Mutations in a minibinder against a DUF4240 domain-containing protein

The target was a DUF4240 domain-containing protein from Acinetobacter, with the sequence: MNYEIKNSYFHKIIRDQKFSEFSEVRYSCFLILDYLIVAGRDLEVSFSFDELRENIDQKISDEDFITSVFYLTREDIKILDQGFSAWKAVEDRYVEVRKEKVLRMINSKQFSHPYTGIELTEDQFFEEVIPFFAVTKYFLDHKNDSI

The starting design was a minibinder of 94 residues: MDEELEKLVEKFEEEHTIDFDEFLARLIRLFFKYLRERARRAEGMPEEERRRFLRKLYRRSRKHLMALGEHFQTGDEEAFERAVEEIEEFYEES

Predicted structure:
């Protein structure tokens, strides 16, 4: 696999990570980063797993792709932030739900729709509450910086 | 505990032959292996039953996958134990 590593702040950070047994994960990180530099224009843009997957090399395995997305959410890399959203009828759109609220429901096994309060089964909850990824302010501040 | 998971934990915790980042990446690979093994149980089911089974399986697997993602973010010792528990919980759901 042949990828020309670019001279940017985040490309250096990814290059310097220890992926000795996982070169496909590193490759996936580079491809996602290249896409995000163009598509991640501001804090209001969000990405699903599917949107990220469709815009990089399809030969990368699902497990290496998923690993690379989560790797980009690490606190010491902080290119992406993971969030959750649910449909808010009053605002006629998906609105971000506080992560702590989602995790509390997961841990207690007591699920309700974040905005309507309607009791849900676990399966219904994970159908209604949608994960998303957004670029961070840190990413926007540094994405065009060179080494 | 599954033998593959136990061996992976040994490599990280006892042998120190892999670091935490590699450990988590291998956990995700193991997660997808378990997911594919479960999905194969739908072979031979009537189509409507198979569709319901797989839809339920993938929705539940998404919960565990997102929880693993949270453990990737922190990288501390507590994240290690919780990541193992998450995979065990998924493995034991049948």
């Amino acid at each position: 696999m042949n990828y020309e590593i670019k001279n940017s702040y985040f490309h250096k950070i990814i290059r310097d990570q220890k992926f000795s047994e996982f070169s496909e994960v590193r490759y996936s990180c580079f491809l996602i980063l290249d896409y995000l530099i163009v598509a991640g224009r501001d804090l209001e843009v969000s990405f699903s797993f599917d949107e990220l997957r469709e815009n990089i090399d399809q030969k990368i395995s699902d497990e290496d792709f998923i690993t690379s997305v989560f790797y980009l959410t690490r606190e010491d890399i902080k290119i992406l932030d993971q969030g959750f959203s649910a449909w808010k009828a009053v605002e006629d759109r998906y609105v971000e739900v506080r992560k702590e609220k989602v995790l509390r429901m997961i841990n207690s096994k007591q699920f309700s729709h974040p905005y309507t309060g309607i009791e849900l089964t676990e399966d219904q909850f994970f159908e209604e509450v949608i994960p998303f990824f957004a670029v961070t302010k840190y990413f926007l501040d540094h994405k065009n910086d060179s080494i | 505990m599954d033998e593959e998971l136990e061996k992976l934990v040994e490599k990280f915790e006892e042998e120190h032959t892999i670091d935490f980042d590699e450990f988590l990446a291998r956990l995700i690979r193991l997660f997808f292996k378990y997911l594919r093994e479960r999905a194969r149980r739908a072979e031979g089911m009537p189509e409507e039953e198979r569709r319901r089974f797989l839809r339920k399986l993938y929705r539940r697997s998404r919960k565990h996958l997102m929880a693993l993602g949270e453990h990737f973010q922190t990288g501390d010792e507590e994240a290690f134990e919780r990541a193992v528990e998450e995979i065990e919980e998924f493995y034991e759901e049948s």

All structures and binding effects described here were predicted by computation, and none was measured in a laboratory.

The first mutant changed the binder's leucine 65 to alanine. This leucine, in helix 3, rested against target Phe70. With the mutation, the complex was predicted to be less stable, and the starting design remained the current lead. The mutant could not be placed reliably on the target, but alanine was probably too short to maintain the hydrophobic contact.

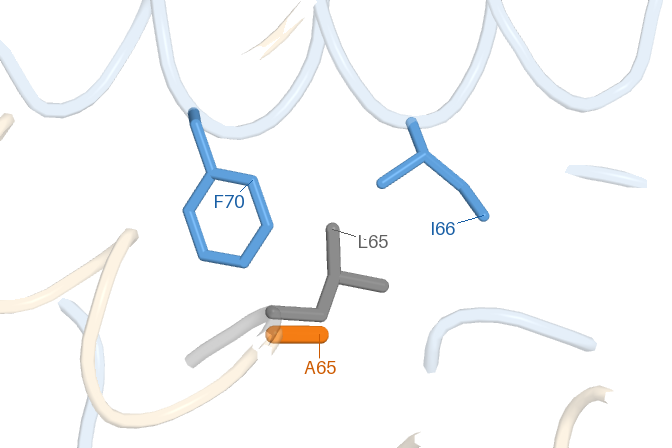
Leucine 65 to alanine beside target Ile66 and Phe70, with the old side chain in gray, the new one in orange and target residues in blue. Throughout, dashed lines are the polar contacts of just the one model drawn; the description keeps to bonds found in a majority of the models.

The second mutant changed alanine 79 to aspartate, in a binder loop that had no persistent contact with the target. The model suggested a higher affinity than before, and this mutant became the current lead. Asp79 made no persistent contact either, so the contacts did not explain the gain.

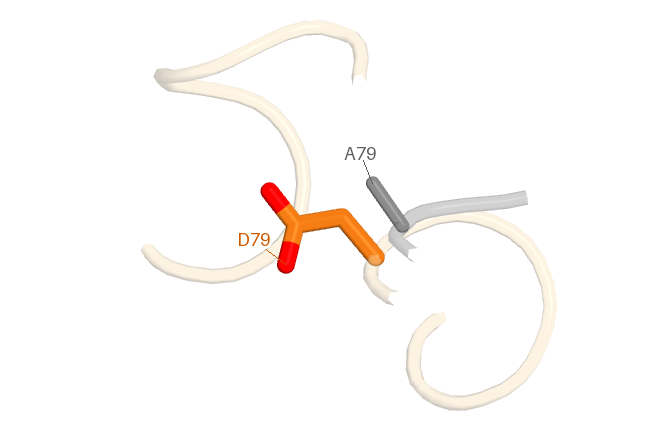
Alanine 79 to aspartate, with no target residue near enough to be drawn.

Two mutations in helix 3 followed, arginine 59 to lysine and phenylalanine 72 to glutamine. Arg59 lay against target Asp123 and Glu127 and formed a salt bridge with the latter, while Phe72 grazed target Arg74. Compared with the current lead, the mutant was predicted to bind far more weakly, and it was discarded. No dependable bound arrangement emerged. Lysine kept the positive charge, whereas glutamine replaced a hydrophobic ring with a polar amide, which made position 72 the likelier cause, although the two effects were not separated.

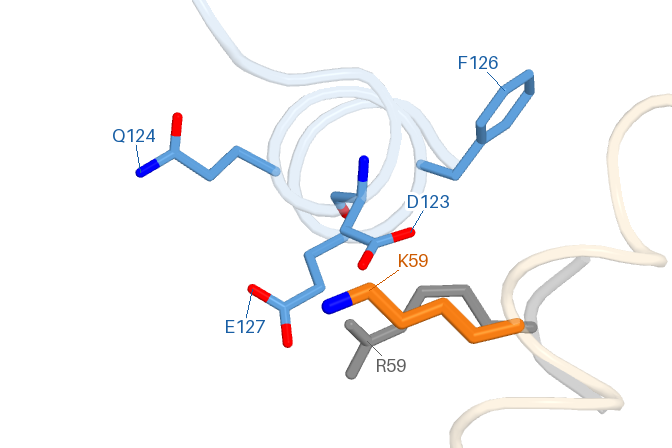
Arginine 59 to lysine, with the mutant laid onto the earlier design's pose near target Asp123, Gln124, Phe126 and Glu127.

The next mutant changed glutamine 73 to asparagine and threonine 74 to aspartate, also in helix 3. The backbone of Gln73 was hydrogen-bonded to that of target Glu75, a residue that Thr74 only brushed. In the model, the pair appeared to leave the binder worse at binding, and neither was kept. The mutant's position on the target was uncertain. Asp74 may have repelled target Glu75, or the new residues, both poor helix formers, may have disturbed the backbone pairing.

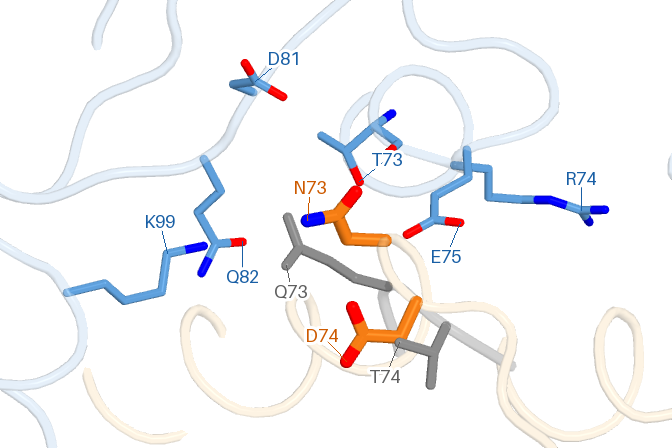
Glutamine 73 to asparagine and threonine 74 to aspartate, near target residues including Thr73, Arg74 and Glu75.

Lysine 63 to arginine was then combined with glutamate 70 to lysine. From helix 3, Lys63 formed a salt bridge with target Glu122 and touched target Phe126, while Glu70 formed one with target Lys99 and touched target Leu103. The predicted association was about as strong as in the current lead, which was retained. Arg63 preserved the lysine's contacts but lay near the like charge of target Lys109. Lys70 lost the salt bridge and instead hydrogen-bonded to target Asn107, which may have offset the loss.

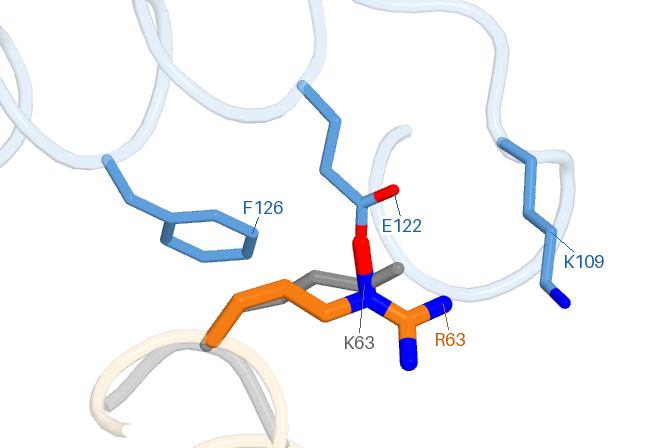
Lysine 63 to arginine, with target Lys109, Glu122 and Phe126.

Leucine 65 to alanine was tried again, now in the binder carrying Asp79, where the leucine contacted both Ile66 and Phe70 of the target. The mutation yielded a much looser binder in the prediction and was rejected. Once more, no reliable binding geometry was found. A lone methyl group presumably could not fill the space against these two hydrophobic side chains.

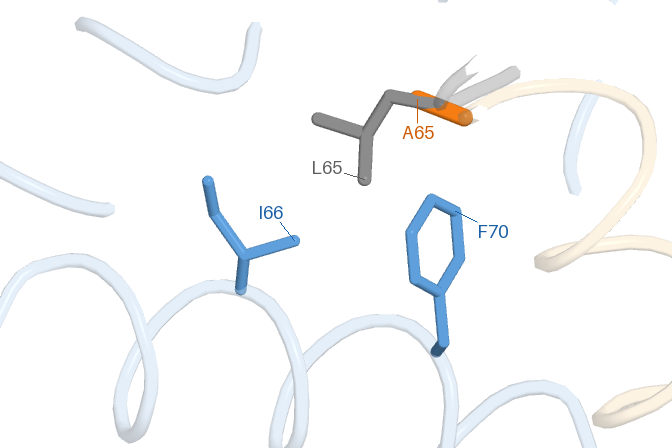
Leucine 65 to alanine, with target Ile66 and Phe70.

Another mutant changed lysine 56 to arginine, at a helix 3 position in marginal contact with target Asp123. With this mutation, the complex was expected to be about as stable as before, and the current lead stood. Arg56 did form a salt bridge with target Asp123. Such a pair at the edge of an interface may gain little, because both charges already interact well with water.

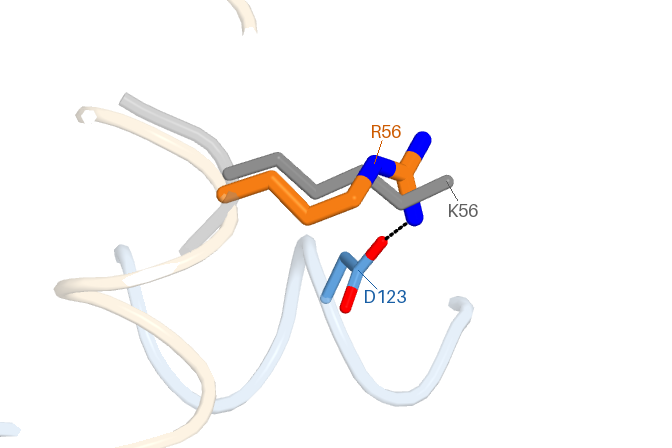
Lysine 56 to arginine, with target Asp123.

Leucine 65 to phenylalanine was next paired with glutamate 89 to leucine. Leu65 sat against target Ile66 and Phe70, and Glu89, in helix 4, formed a salt bridge with target Lys109. The model suggested a lower affinity, and the mutant was set aside. Its contacts could not be assigned with confidence. The rigid ring may have fitted poorly where leucine had sat, though the change at position 89 could also have contributed.

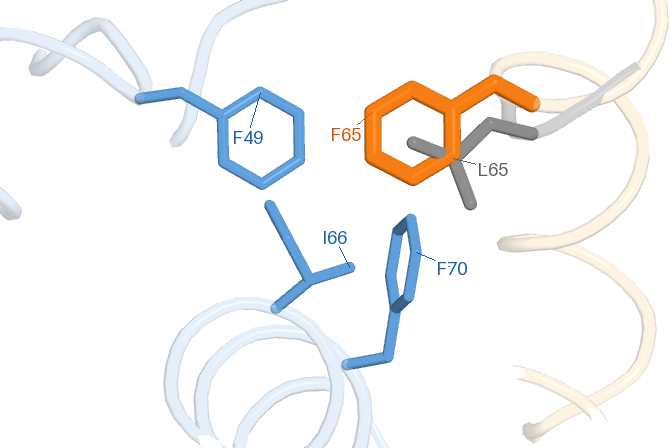
Leucine 65 to phenylalanine, with target Phe49, Ile66 and Phe70.

The following mutant changed arginine 36 to tyrosine and glutamate 93 to aspartate. Arg36, in helix 2, formed a salt bridge with target Glu63, whereas the loop residue Glu93 had no lasting contact with the target. Against the current lead, the mutant was predicted to bind more weakly and was not carried forward. Tyr36 hydrogen-bonded to target Asp62, and Asp93 found no partner on the target. A neutral hydrogen bond was probably a poor substitute for a positive charge beside this acidic stretch, although the tyrosine was not tested alone.

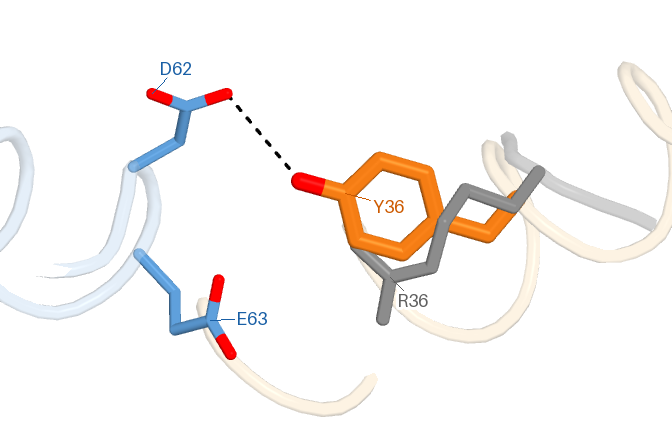
Arginine 36 to tyrosine, with target Asp62 and Glu63.

Glutamate 89, the helix 4 partner of target Lys109, was then changed to methionine. In the model, this appeared to leave the binder no better or worse at binding, and the current lead was unchanged. Met89 had no regular contact with the target. Elsewhere, binder Asp21 gained a contact with target Tyr71, and binder Lys63 lost its packing against target Glu122. The salt bridge at position 89 thus seemed dispensable, which pointed toward Phe65 as the cause of the loss in the earlier double mutant.

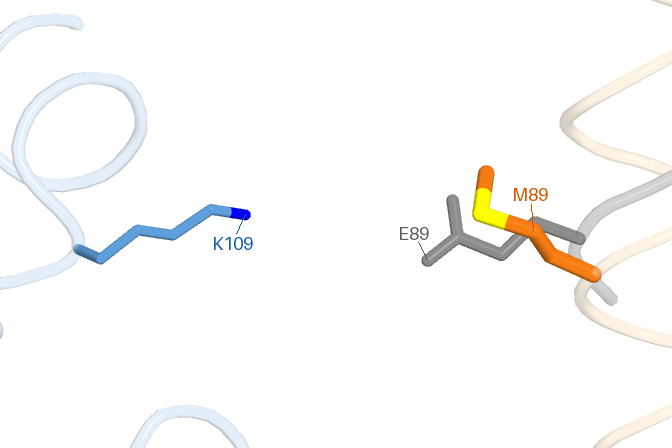
Glutamate 89 to methionine, with target Lys109.

Alanine 25 to phenylalanine was introduced together with leucine 68 to isoleucine. Ala25, in helix 2, touched target Phe22, while Leu68, in helix 3, had no sustained contact with the target. In this mutant the predicted association was far stronger, and it became the current lead. Phe25 reached Phe19, Phe22, Thr67 and Tyr71 of the target, whereas Ile68 stayed out of the interface. New contacts also appeared along helix 3, where Arg59, Arg62 and Met66 met target Phe126, Pro131 and Phe49, respectively. The likeliest explanation was that the ring filled a largely aromatic pocket left open by alanine, although an indirect contribution from Ile68 could not be excluded.

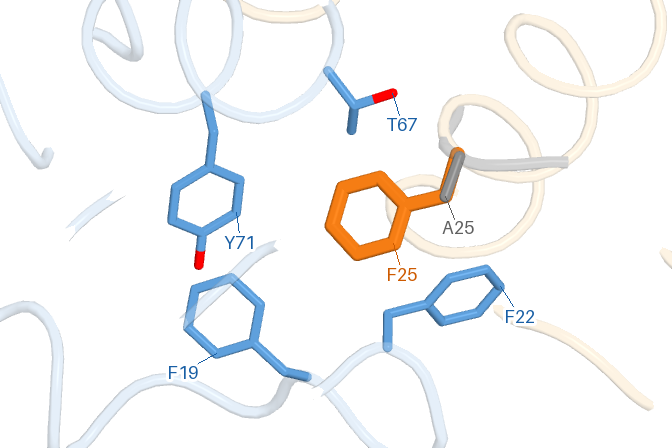
Alanine 25 to phenylalanine, with target Phe19, Phe22, Thr67 and Tyr71.

The next mutant changed aspartate 21 to asparagine in helix 2, where the aspartate formed a salt bridge with target Arg74. The mutation was predicted to yield a far looser binder and was dropped. Asn21 hydrogen-bonded to target Arg74 and to the backbone of target Lys18. Binder Phe20 and Phe25 gained contacts with target Arg74 and Val25, but binder Arg59, Arg62 and Met66 lost theirs with target Phe126, Pro131 and Phe70. Since asparagine is close to aspartate in size and shape, the negative charge was probably what mattered.

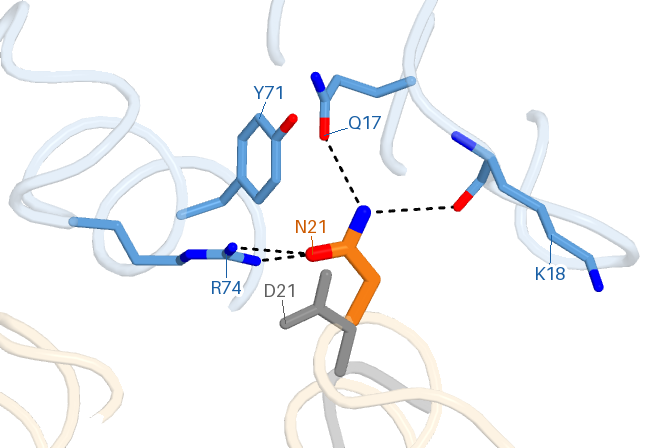
Aspartate 21 to asparagine, with target Gln17, Lys18, Tyr71 and Arg74.

Aspartate 21 to asparagine was also tried alongside lysine 56 to arginine. In the current lead, Asp21 paired with target Arg74, and Lys56 only just reached target Asp123. With both mutations, the complex was predicted to be less stable, and neither was adopted. Asn21 again made a hydrogen bond in place of the salt bridge, and Arg56 this time held no consistent contact. Binder Arg29, Arg59 and Arg62 lost their packing against target Glu63, Phe126 and Pro131. The result again suggested a need for charge at position 21, but the contacts did not clearly explain the smaller penalty.

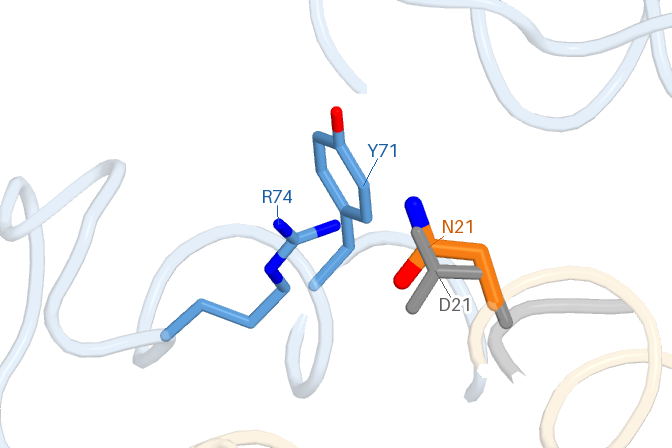
Aspartate 21 to asparagine, with target Tyr71 and Arg74.

Leucine 24, a helix 2 residue without persistent target contact, was then changed to glutamine. The model suggested that this left affinity lower than before, so the leucine was kept. Gln24 hydrogen-bonded to target Arg74, and other gains included a salt bridge from binder Arg29 to target Glu63. However, binder Ile28 and Arg29 no longer packed against that glutamate, and binder Phe32 lost contact with target Asp62. The leucine may have helped to seat helix 2 in a way that a polar side chain could not.

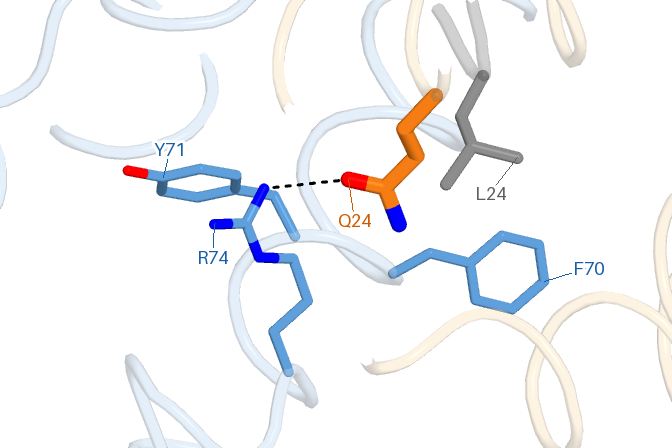
Leucine 24 to glutamine, with target Phe70, Tyr71 and Arg74.

A further mutant changed arginine 38 to histidine and arginine 59 to isoleucine. Arg38, in helix 2, had no lasting target contact, while Arg59 lay against target Asp123, Phe126 and Glu127, forming a salt bridge with the glutamate. Compared with the current lead, the mutant was predicted to bind more tightly, and both mutations were kept. His38 remained outside the interface, and Ile59 gave up the salt bridge but still touched target Phe126 and Glu127. Binder Met66 gained a contact with target Phe133 and binder Glu70 a hydrogen bond to target Gln82, while binder Phe72 lost contact with target Tyr71. A compact hydrophobic side chain may have suited the surface around target Phe126, but neither mutation was tested alone.

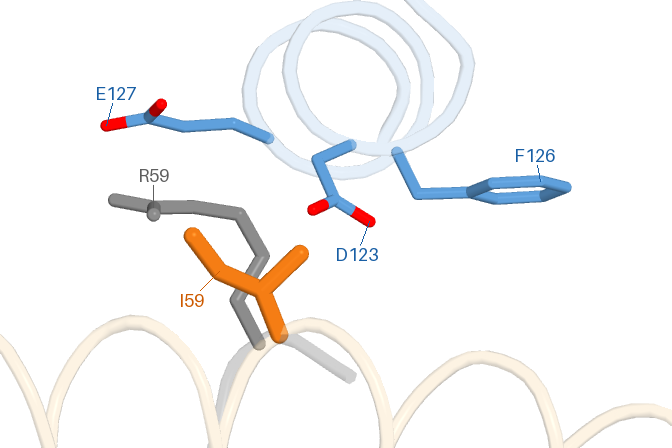
Arginine 59 to isoleucine, with target Asp123, Phe126 and Glu127.

This mutant was the best design overall and was predicted to bind far better than the starting design, with a confidently modelled interface. It carried alanine 25 to phenylalanine, arginine 38 to histidine, arginine 59 to isoleucine, leucine 68 to isoleucine and alanine 79 to aspartate.

Its sequence was: MDEELEKLVEKFEEEHTIDFDEFLFRLIRLFFKYLREHARRAEGMPEEERRRFLRKLYIRSRKHLMAIGEHFQTGDEEDFERAVEEIEEFYEES

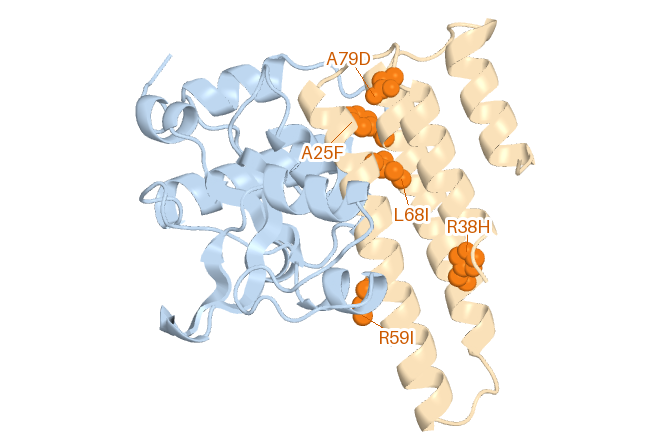
The whole final complex, with the target in pale blue, the binder in pale orange and the side chains that differ from the start as orange spheres.

Taken together, the predictions favored a binder that presented a hydrophobic face from helices 2 and 3. Its main features were an aromatic ring at position 25 among target Phe19, Phe22 and Tyr71, and a leucine at position 65 against target Ile66 and Phe70. Binder Ile28, Phe32, Met66 and Phe72 extended this face, and isoleucine at position 59 was accommodated beside target Phe126. Around it, the predictions favored a negative charge at position 21 for target Arg74, and probably a positive charge at position 36 for target Glu63 and an undisturbed backbone pairing between position 73 and target Glu75. Aspartate at position 79 was also favored, for no evident reason.

The predictions argued against shrinking binder Leu65, neutralizing Asp21 or making Leu24 polar and, less certainly, against enlarging Leu65 or making Phe72 polar. Salt bridges differed in value, since adding one at position 56 or removing one at position 89 left predicted binding about the same, whereas hydrogen bonds did not make up for the one lost at position 21.